Redesigning a Minibinder Against a DUF2249 Domain: A Mutant-by-Mutant Account

The target was a DUF2249 domain-containing protein from an unclassified Sulfurospirillum. Every structure in this account, and every gain, loss or tie, was a computed estimate and not a laboratory measurement.

Target sequence: MSELKQEIKVEGATVAFYTYKENDFEVIEFDSSSCVPPEPMINAMLGLELLKHSQMKLVMINHRSPVGLYPKIAEHFQTKESVLADGRVKVEVFYKEGVSDKADLSDKSCNG

Starting binder, a 78-residue minibinder and the first reference: SMEELERLYERLSKRLSPKEKEEFKEIYEELMERLEKMMERIERVFSGGRREKYKKLVLDDFLEYLEEVFEEVRRRNQ

Structure prediction before any mutation:
């Protein structure tokens, strides 16, 4: 029933990040439900930089819907939002159909 | 920009009662301290275009959050 989660280091992040497999997806997960702005947004964007192909997704746990995130990522990503039993919000972010196939080197070469 | 945030604060503050203004101001001052610390962190941790990207991201997030704080202050005083 439980999933084995492995912590990974993400430079610039303010919370721990975890990776694990779920069905066909390699998941990158972080929990920002105890953070204050702007930490959830920063951590989400850092997590998206780790998504290298269409079988990866980001899972963000947050205390409320991150409505500011959605328009910033809509060009390349689609999202699913759900409410957990404890009232926290779970957001799954993954590439839109057909987008991730072009993107490995451009994600790695982001200007920065 | 920081100026945009200050202008938004001033506009929202004008719509509040004196009691609400005091509460909003205290929260705003705390938010400004946090914003300044985060901007300094971004300067240290990121470079080049990533630095500018994350600075803009942080500012945009604070603009949205300030509106949420405004609504919460009003709700609590009704």
């Amino acid at each position: 029933m439980s999933e084995l989660k492995q912590e990974i280091k993400v430079e610039g992040a303010t919370v721990a990040f975890y990776t694990y497999k779920e069905n066909d997806f390699e998941v990158i997960e972080f929990d920002s439900s105890s953070c204050v702005p702007p930490e959830p947004m920063i951590n989400a964007m850092l997590g998206l930089e780790l998504l290298k192909h269409s079988q990866m997704k980001l899972v963000m746990i947050n205390h409320r819907s991150p409505v500011g995130l959605y328009p910033k990522i809509a060009e390349h990503f689609q999202t699913k939002e759900s409410v957990l039993a404890d009232g926290r919000v779970k957001v799954e972010v993954f590439y839109k159909e057909g987008v991730s196939d072009k993107a490995d080197l451009s994600d790695k070469s982001c200007n920065g | 920009s920081m100026e945009e945030l200050e202008r938004l604060y001033e506009r929202l503050s004008k719509r509040l009662s004196p009691k609400e203004k005091e509460e909003f101001k205290e929260i705003y001052e705390e938010l400004m301290e946090r914003l300044e610390k985060m901007m300094e962190r971004i300067e240290r941790v990121f470079s080049g275009g990533r630095r500018e990207k994350y600075k803009k991201l942080v500012l945009d997030d604070f603009l949205e959050y300030l509106e949420e704080v405004f609504e919460e202050v009003r709700r609590r005083n009704q």

1. The first mutant carried R34Y. In the reference, binder R34 sat on helix 2 and lay against target V36, in the loop that leads into one of the target's helices. In terms of binding, R34Y was predicted to be a large step backward from the reference, which therefore stayed as it was. The model could not settle on a placement for Y34, so there were no new contacts to read. The swap gave up a positive charge for a bulky, uncharged ring, and that may be why it suited this spot poorly.

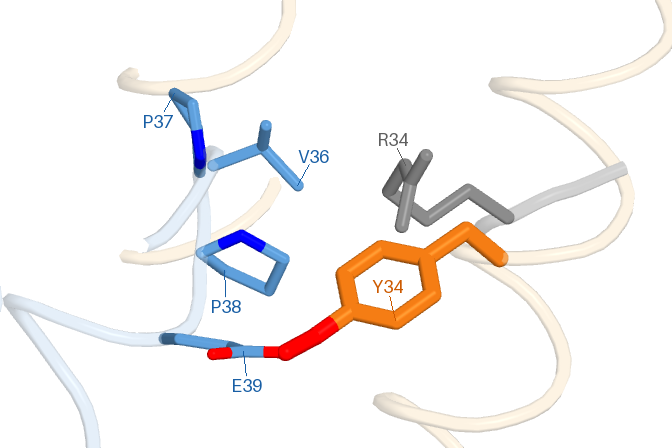
Close-up of R34Y, with the old side chain in gray, the new one in orange and the target's V36, P37, P38 and E39 in blue. Throughout, dashed lines are the polar contacts of just the one model drawn; a bond that most other predictions lack is treated as absent in the text.

2. The next mutant combined Y54W/V58L, both on binder helix 3. Y54 was a busy residue: it packed against target I42, M45 and L46, and its side chain hydrogen-bonded to the backbone of L46 and to E49. V58, one helical turn along, rested on target P38 and I42. Applied to this binder, Y54W/V58L was predicted to be strongly detrimental to binding the target, and the reference was kept. Neither new side chain could be placed with confidence. Tryptophan is aromatic but lacks tyrosine's hydroxyl, and leucine is larger than valine; either change could have hurt, and this mutant could not tell them apart.

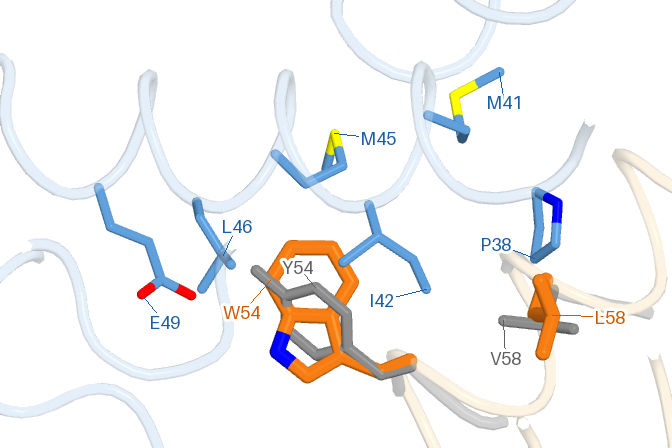
Close-up of Y54W/V58L laid onto the earlier design's pose, with target residues P38, M41, I42, M45, L46 and E49.

3. Y54M changed the same tyrosine alone, so the contacts at stake were again the packing on target I42, M45 and L46 and the hydrogen bonds to the L46 backbone and E49. Y54M was predicted to leave the binder much weaker, and it was not carried forward. The model offered no reliable position for M54. Methionine is greasy enough for the hydrophobic neighbors, but it has no hydroxyl to offer E49 or the backbone, which is a likely reason for the loss.

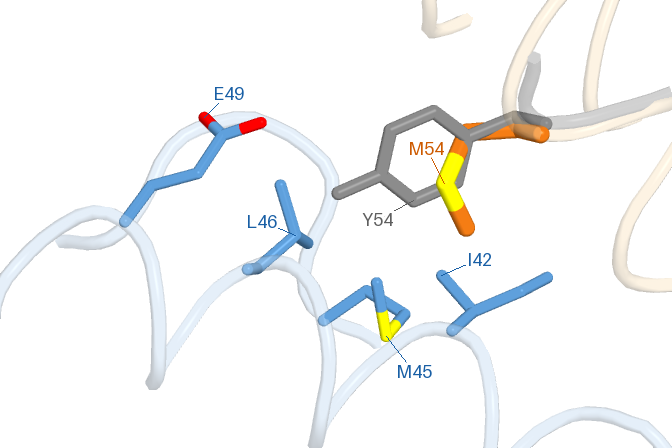
Close-up of Y54M, with target residues I42, M45, L46 and E49.

4. R41K moved to binder helix 2. There, R41 reached a target loop and hydrogen-bonded through its side chain to the backbone of G12 and A13. Scored R41K. Predicted verdict: neutral, so the reference remained unchanged. K41 still hydrogen-bonded to the backbone of G12 and lay against that glycine, though the bond to A13 was gone. Lysine keeps the positive charge and much of the length, which probably explains why so little changed.

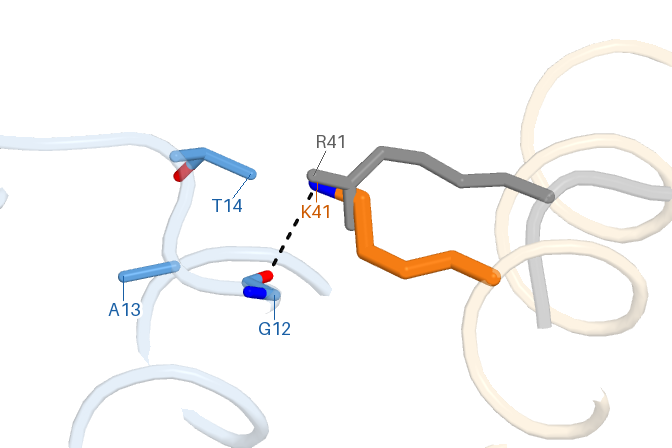
Close-up of R41K, with target residues G12, A13 and T14.

5. M38L/R41Q changed two helix 2 residues together. M38 packed on target P38 and I42, while R41 made its hydrogen bonds to the backbone of G12 and A13. With M38L/R41Q, the binder was predicted to bind the target far less tightly, and the reference stood. Neither L38 nor Q41 had a dependable modelled position. Glutamine can still hydrogen-bond but carries no charge, which may have mattered; the share owed to M38L remained unknown.

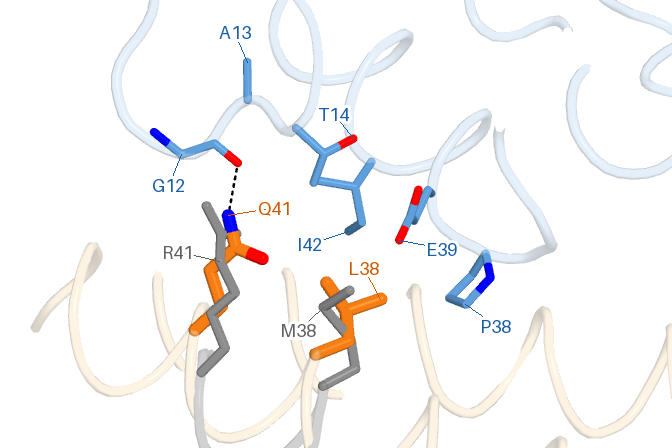
Close-up of M38L/R41Q, with target residues G12, A13, T14, P38, E39 and I42.

6. L31I/E68Y paired a helix 2 mutation with one on helix 3. L31 had no lasting contact with the target. E68 formed a salt bridge with target R64. In terms of binding, L31I/E68Y was predicted to be an improvement over the reference, and it became the new reference. Yet neither I31 nor Y68 held a steady contact with the target, and the salt bridge had disappeared. The contacts do not explain the gain, and the two mutations were never separated.

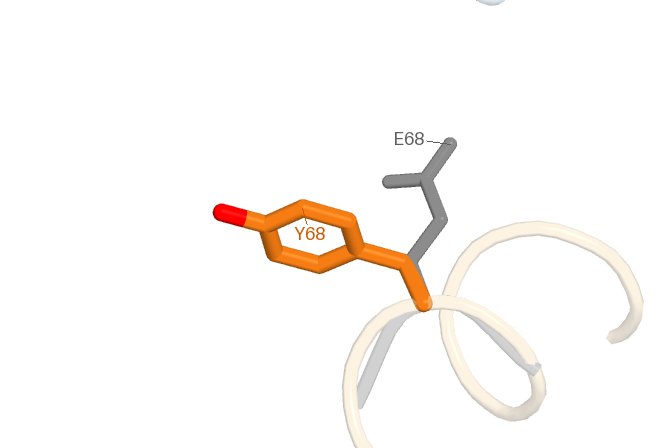
Close-up of E68Y, with the old binder laid onto the new pose and no target residue close enough to be drawn.

7. Y54L returned to helix 3. In the updated reference, Y54 packed on target M45, L46 and E49, and hydrogen-bonded to E49 and to the backbone of M45 and L46. Applied to this binder, Y54L was predicted to be severely detrimental to binding the target, so it was dropped. L54 had no trustworthy placement. Like methionine and tryptophan before it, leucine lacks the hydroxyl, and the likely cost was again the polar half of tyrosine's job.

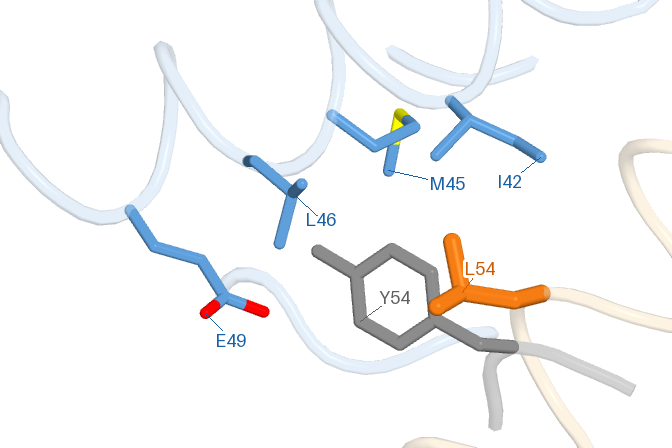
Close-up of Y54L, with target residues I42, M45, L46 and E49.

8. V58G/D60A also fell on helix 3. V58 packed on target P38 and I42, whereas D60 made only a marginal contact with target K72. V58G/D60A was predicted to leave the binder far weaker, and the reference was retained. The model was unsure where both new residues sat. Glycine has no side chain to cover P38 and I42, and it tends to loosen a helix, so it is a plausible culprit, but the pairing with D60A prevents a firm assignment.

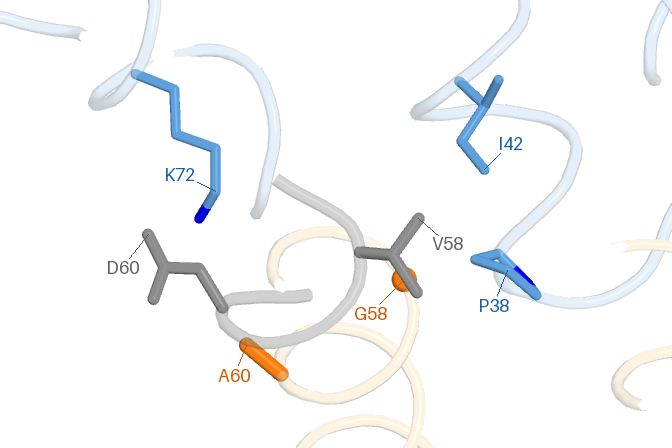
Close-up of V58G/D60A, with target residues P38, I42 and K72.

9. R41S revisited the helix 2 arginine, which hydrogen-bonded to the backbone of target G12 and A13 and also lay against G12. Scored R41S. Predicted verdict: loss, and the reference did not change. S41 kept no steady contact with the target. Serine is short and uncharged, so it probably could not replace what arginine, or lysine, offered this loop.

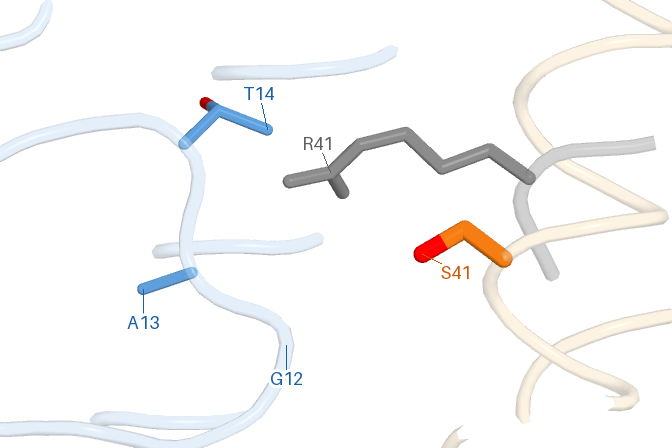
Close-up of R41S, with target residues G12, A13 and T14.

10. L57I was a subtle mutation on helix 3, exchanging one hydrophobic side chain for another of equal size but different branching. L57 packed on target M45 and K72. With L57I, the binder was predicted to bind the target much more tightly, and the mutation was carried forward. I57 packed on M41 and M45, two hydrophobic residues, and binder R34 gained a hydrogen bond to the backbone of target P37. Isoleucine's shape may simply have fitted the methionines better, though these modest shifts hardly account for so large a gain.

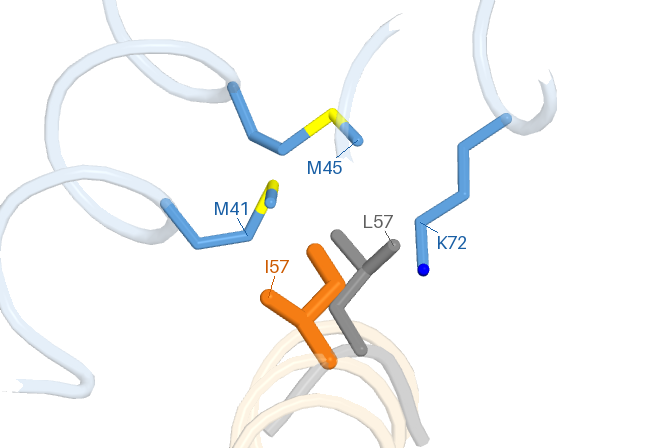
Close-up of L57I, with target residues M41, M45 and K72.

11. R34Q/V45A changed two positions on helix 2. R34 now both packed on target V36 and hydrogen-bonded to the backbone of P37; V45 only grazed E11 and G12. In terms of binding, R34Q/V45A was predicted to be a long step backward from the reference, which was kept. Q34 held no steady contact, while A45 packed on E11. Elsewhere, R41 lost its hydrogen bond to the G12 backbone and Y54 its packing on I42. Losing the charge at position 34 may have contributed, as it may have with R34Y, but V45A came along and could have played a part.

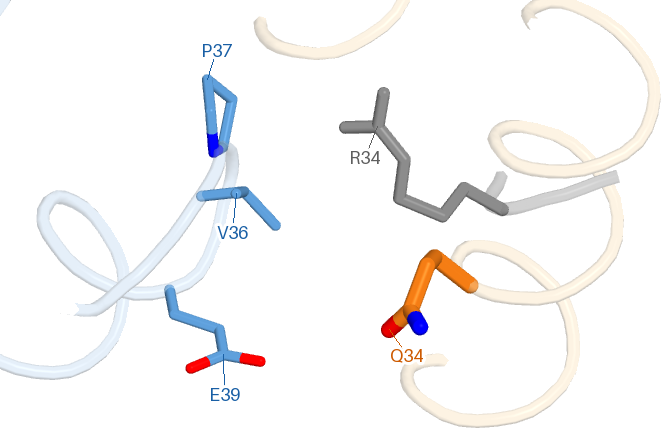
Close-up of R34Q, with target residues V36, P37 and E39.

12. F62L replaced an aromatic ring on helix 3 that packed on target P37 and P38. Applied to this binder, F62L was predicted to be beneficial for binding the target, and it joined the reference. L62 packed on the same two prolines. Leucine is smaller but still hydrophobic, which fits the preserved contacts; why it should do better than phenylalanine, they do not show.

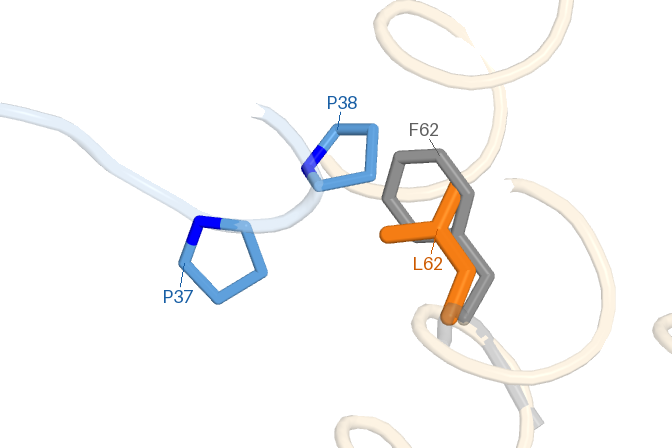
Close-up of F62L, with target residues P37 and P38.

13. V58A trimmed the helix 3 valine that packed on target P38 and I42. V58A was predicted to leave the binder equally good, and the reference was not replaced. A58 still packed on P38 but no longer on I42, while I57 picked up I42 instead. That nearby contact may have made up for the smaller side chain.

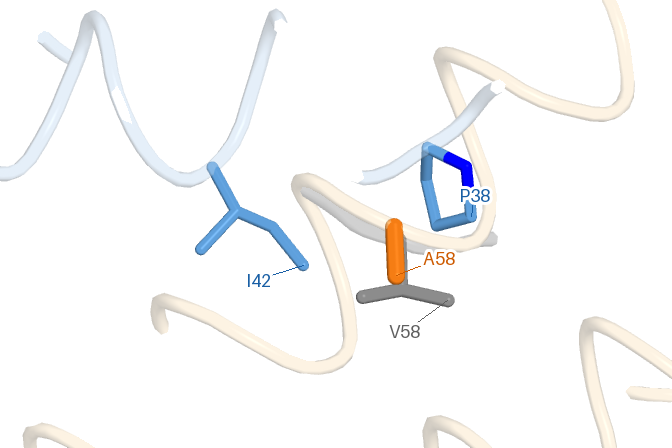
Close-up of V58A, with target residues P38 and I42.

14. L62V shortened the recently introduced leucine, which packed on target P37 and P38. Scored L62V. Predicted verdict: loss, so L62 stayed. V62 kept P38 but let go of P37, although binder I42 gained packing on the target's own I42. Valine is hydrophobic too, but probably too short to cover both prolines.

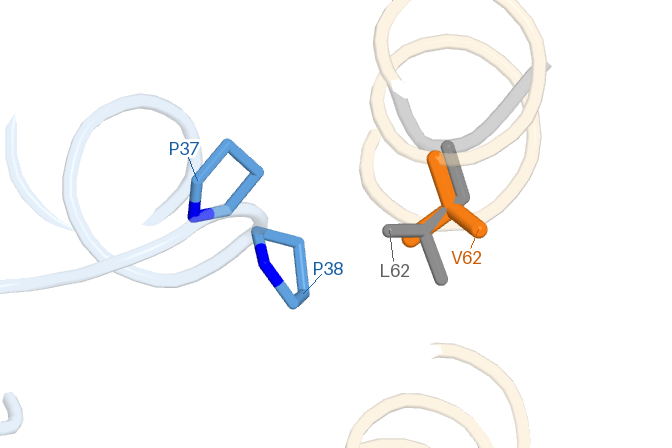
Close-up of L62V, with target residues P37 and P38.

15. D60E lengthened an acidic side chain on helix 3 that had only a fleeting contact with target K72. With D60E, the binder was predicted to bind the target just as tightly, and the reference was unchanged. E60 did form a salt bridge with K72, as opposite charges would allow. A salt bridge at an exposed surface often adds little, which may be the case here.

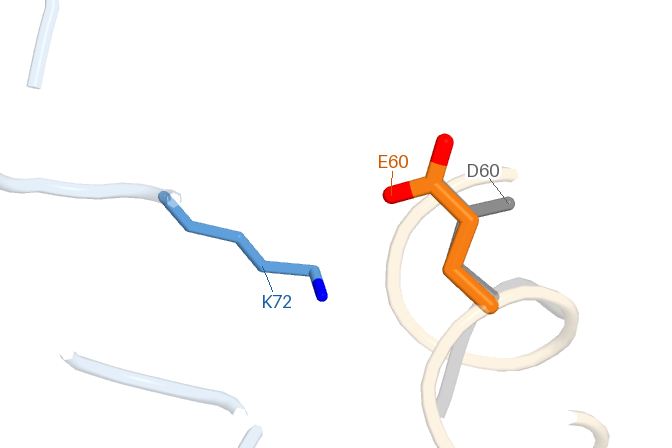
Close-up of D60E, with target residue K72.

16. V58A/D60E joined two mutations already seen singly. V58 packed on target P38 and I42, and D60 scarcely met K72. In terms of binding, V58A/D60E was predicted to be neither a gain nor a loss relative to the reference, which remained in place. A58 kept P38, E60 bridged to K72, and I57 again packed on I42. The combination behaved as its two separate mutations had.

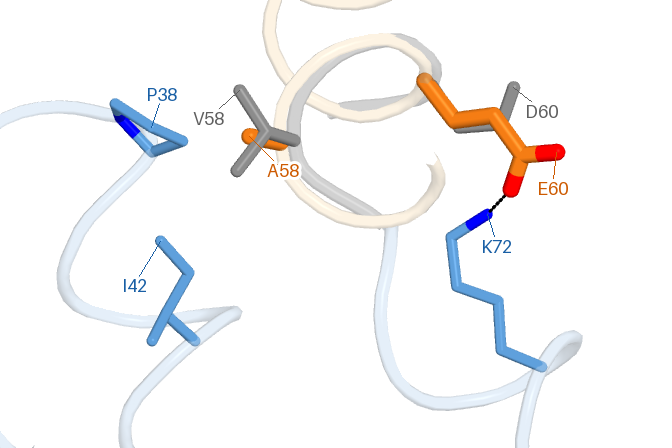
Close-up of V58A/D60E, with target residues P38, I42 and K72.

The last reference was thus the best design overall, predicted to be far better than the starting binder. It carried L31I, E68Y, L57I and F62L. In its final model, Y68 packed on target R64, a contact not steadily seen when that mutation first appeared.

Final binder sequence: SMEELERLYERLSKRLSPKEKEEFKEIYEEIMERLEKMMERIERVFSGGRREKYKKIVLDDLLEYLEYVFEEVRRRNQ

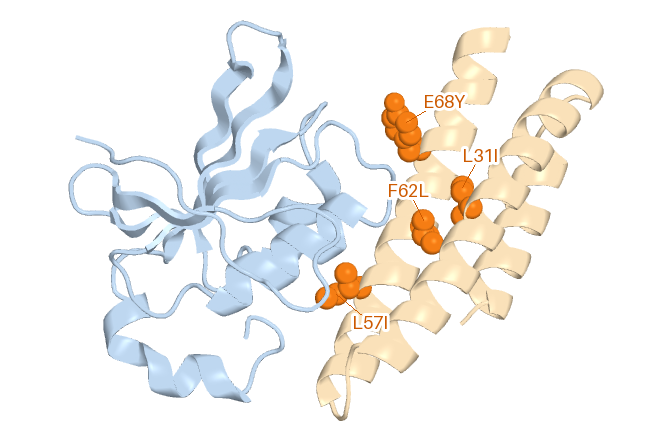
The whole final complex, with the target in pale blue, the binder in pale orange and the side chains that differ from the start shown as orange spheres.

So what did this target want from a binder? The predictions favored, above all, a tyrosine at position 54, able to pack on the target's M45 and L46 while hydrogen-bonding to E49 and the nearby backbone. Methionine and leucine each failed there alone, and tryptophan failed alongside V58L. Position 41 favored a long, positively charged side chain facing the G12 loop: lysine matched arginine, but serine did not, and glutamine failed in company with M38L. Position 34 favored arginine beside V36 and P37, with tyrosine much worse and glutamine much worse when joined to V45A.

The hydrophobic positions were particular about shape. Isoleucine was favored over leucine at 57, against M41 and M45, and leucine over both phenylalanine and valine at 62, against P37 and P38. Position 58 accepted valine or alanine; glycine and leucine appeared only in poor double mutants, so caution is wise there. Position 60 took either acid equally well. The benefit of L31I/E68Y belongs to the pair until each is tested alone. What the predictions advised against was removing the hydroxyl at 54, or the positive charge at 34 or 41.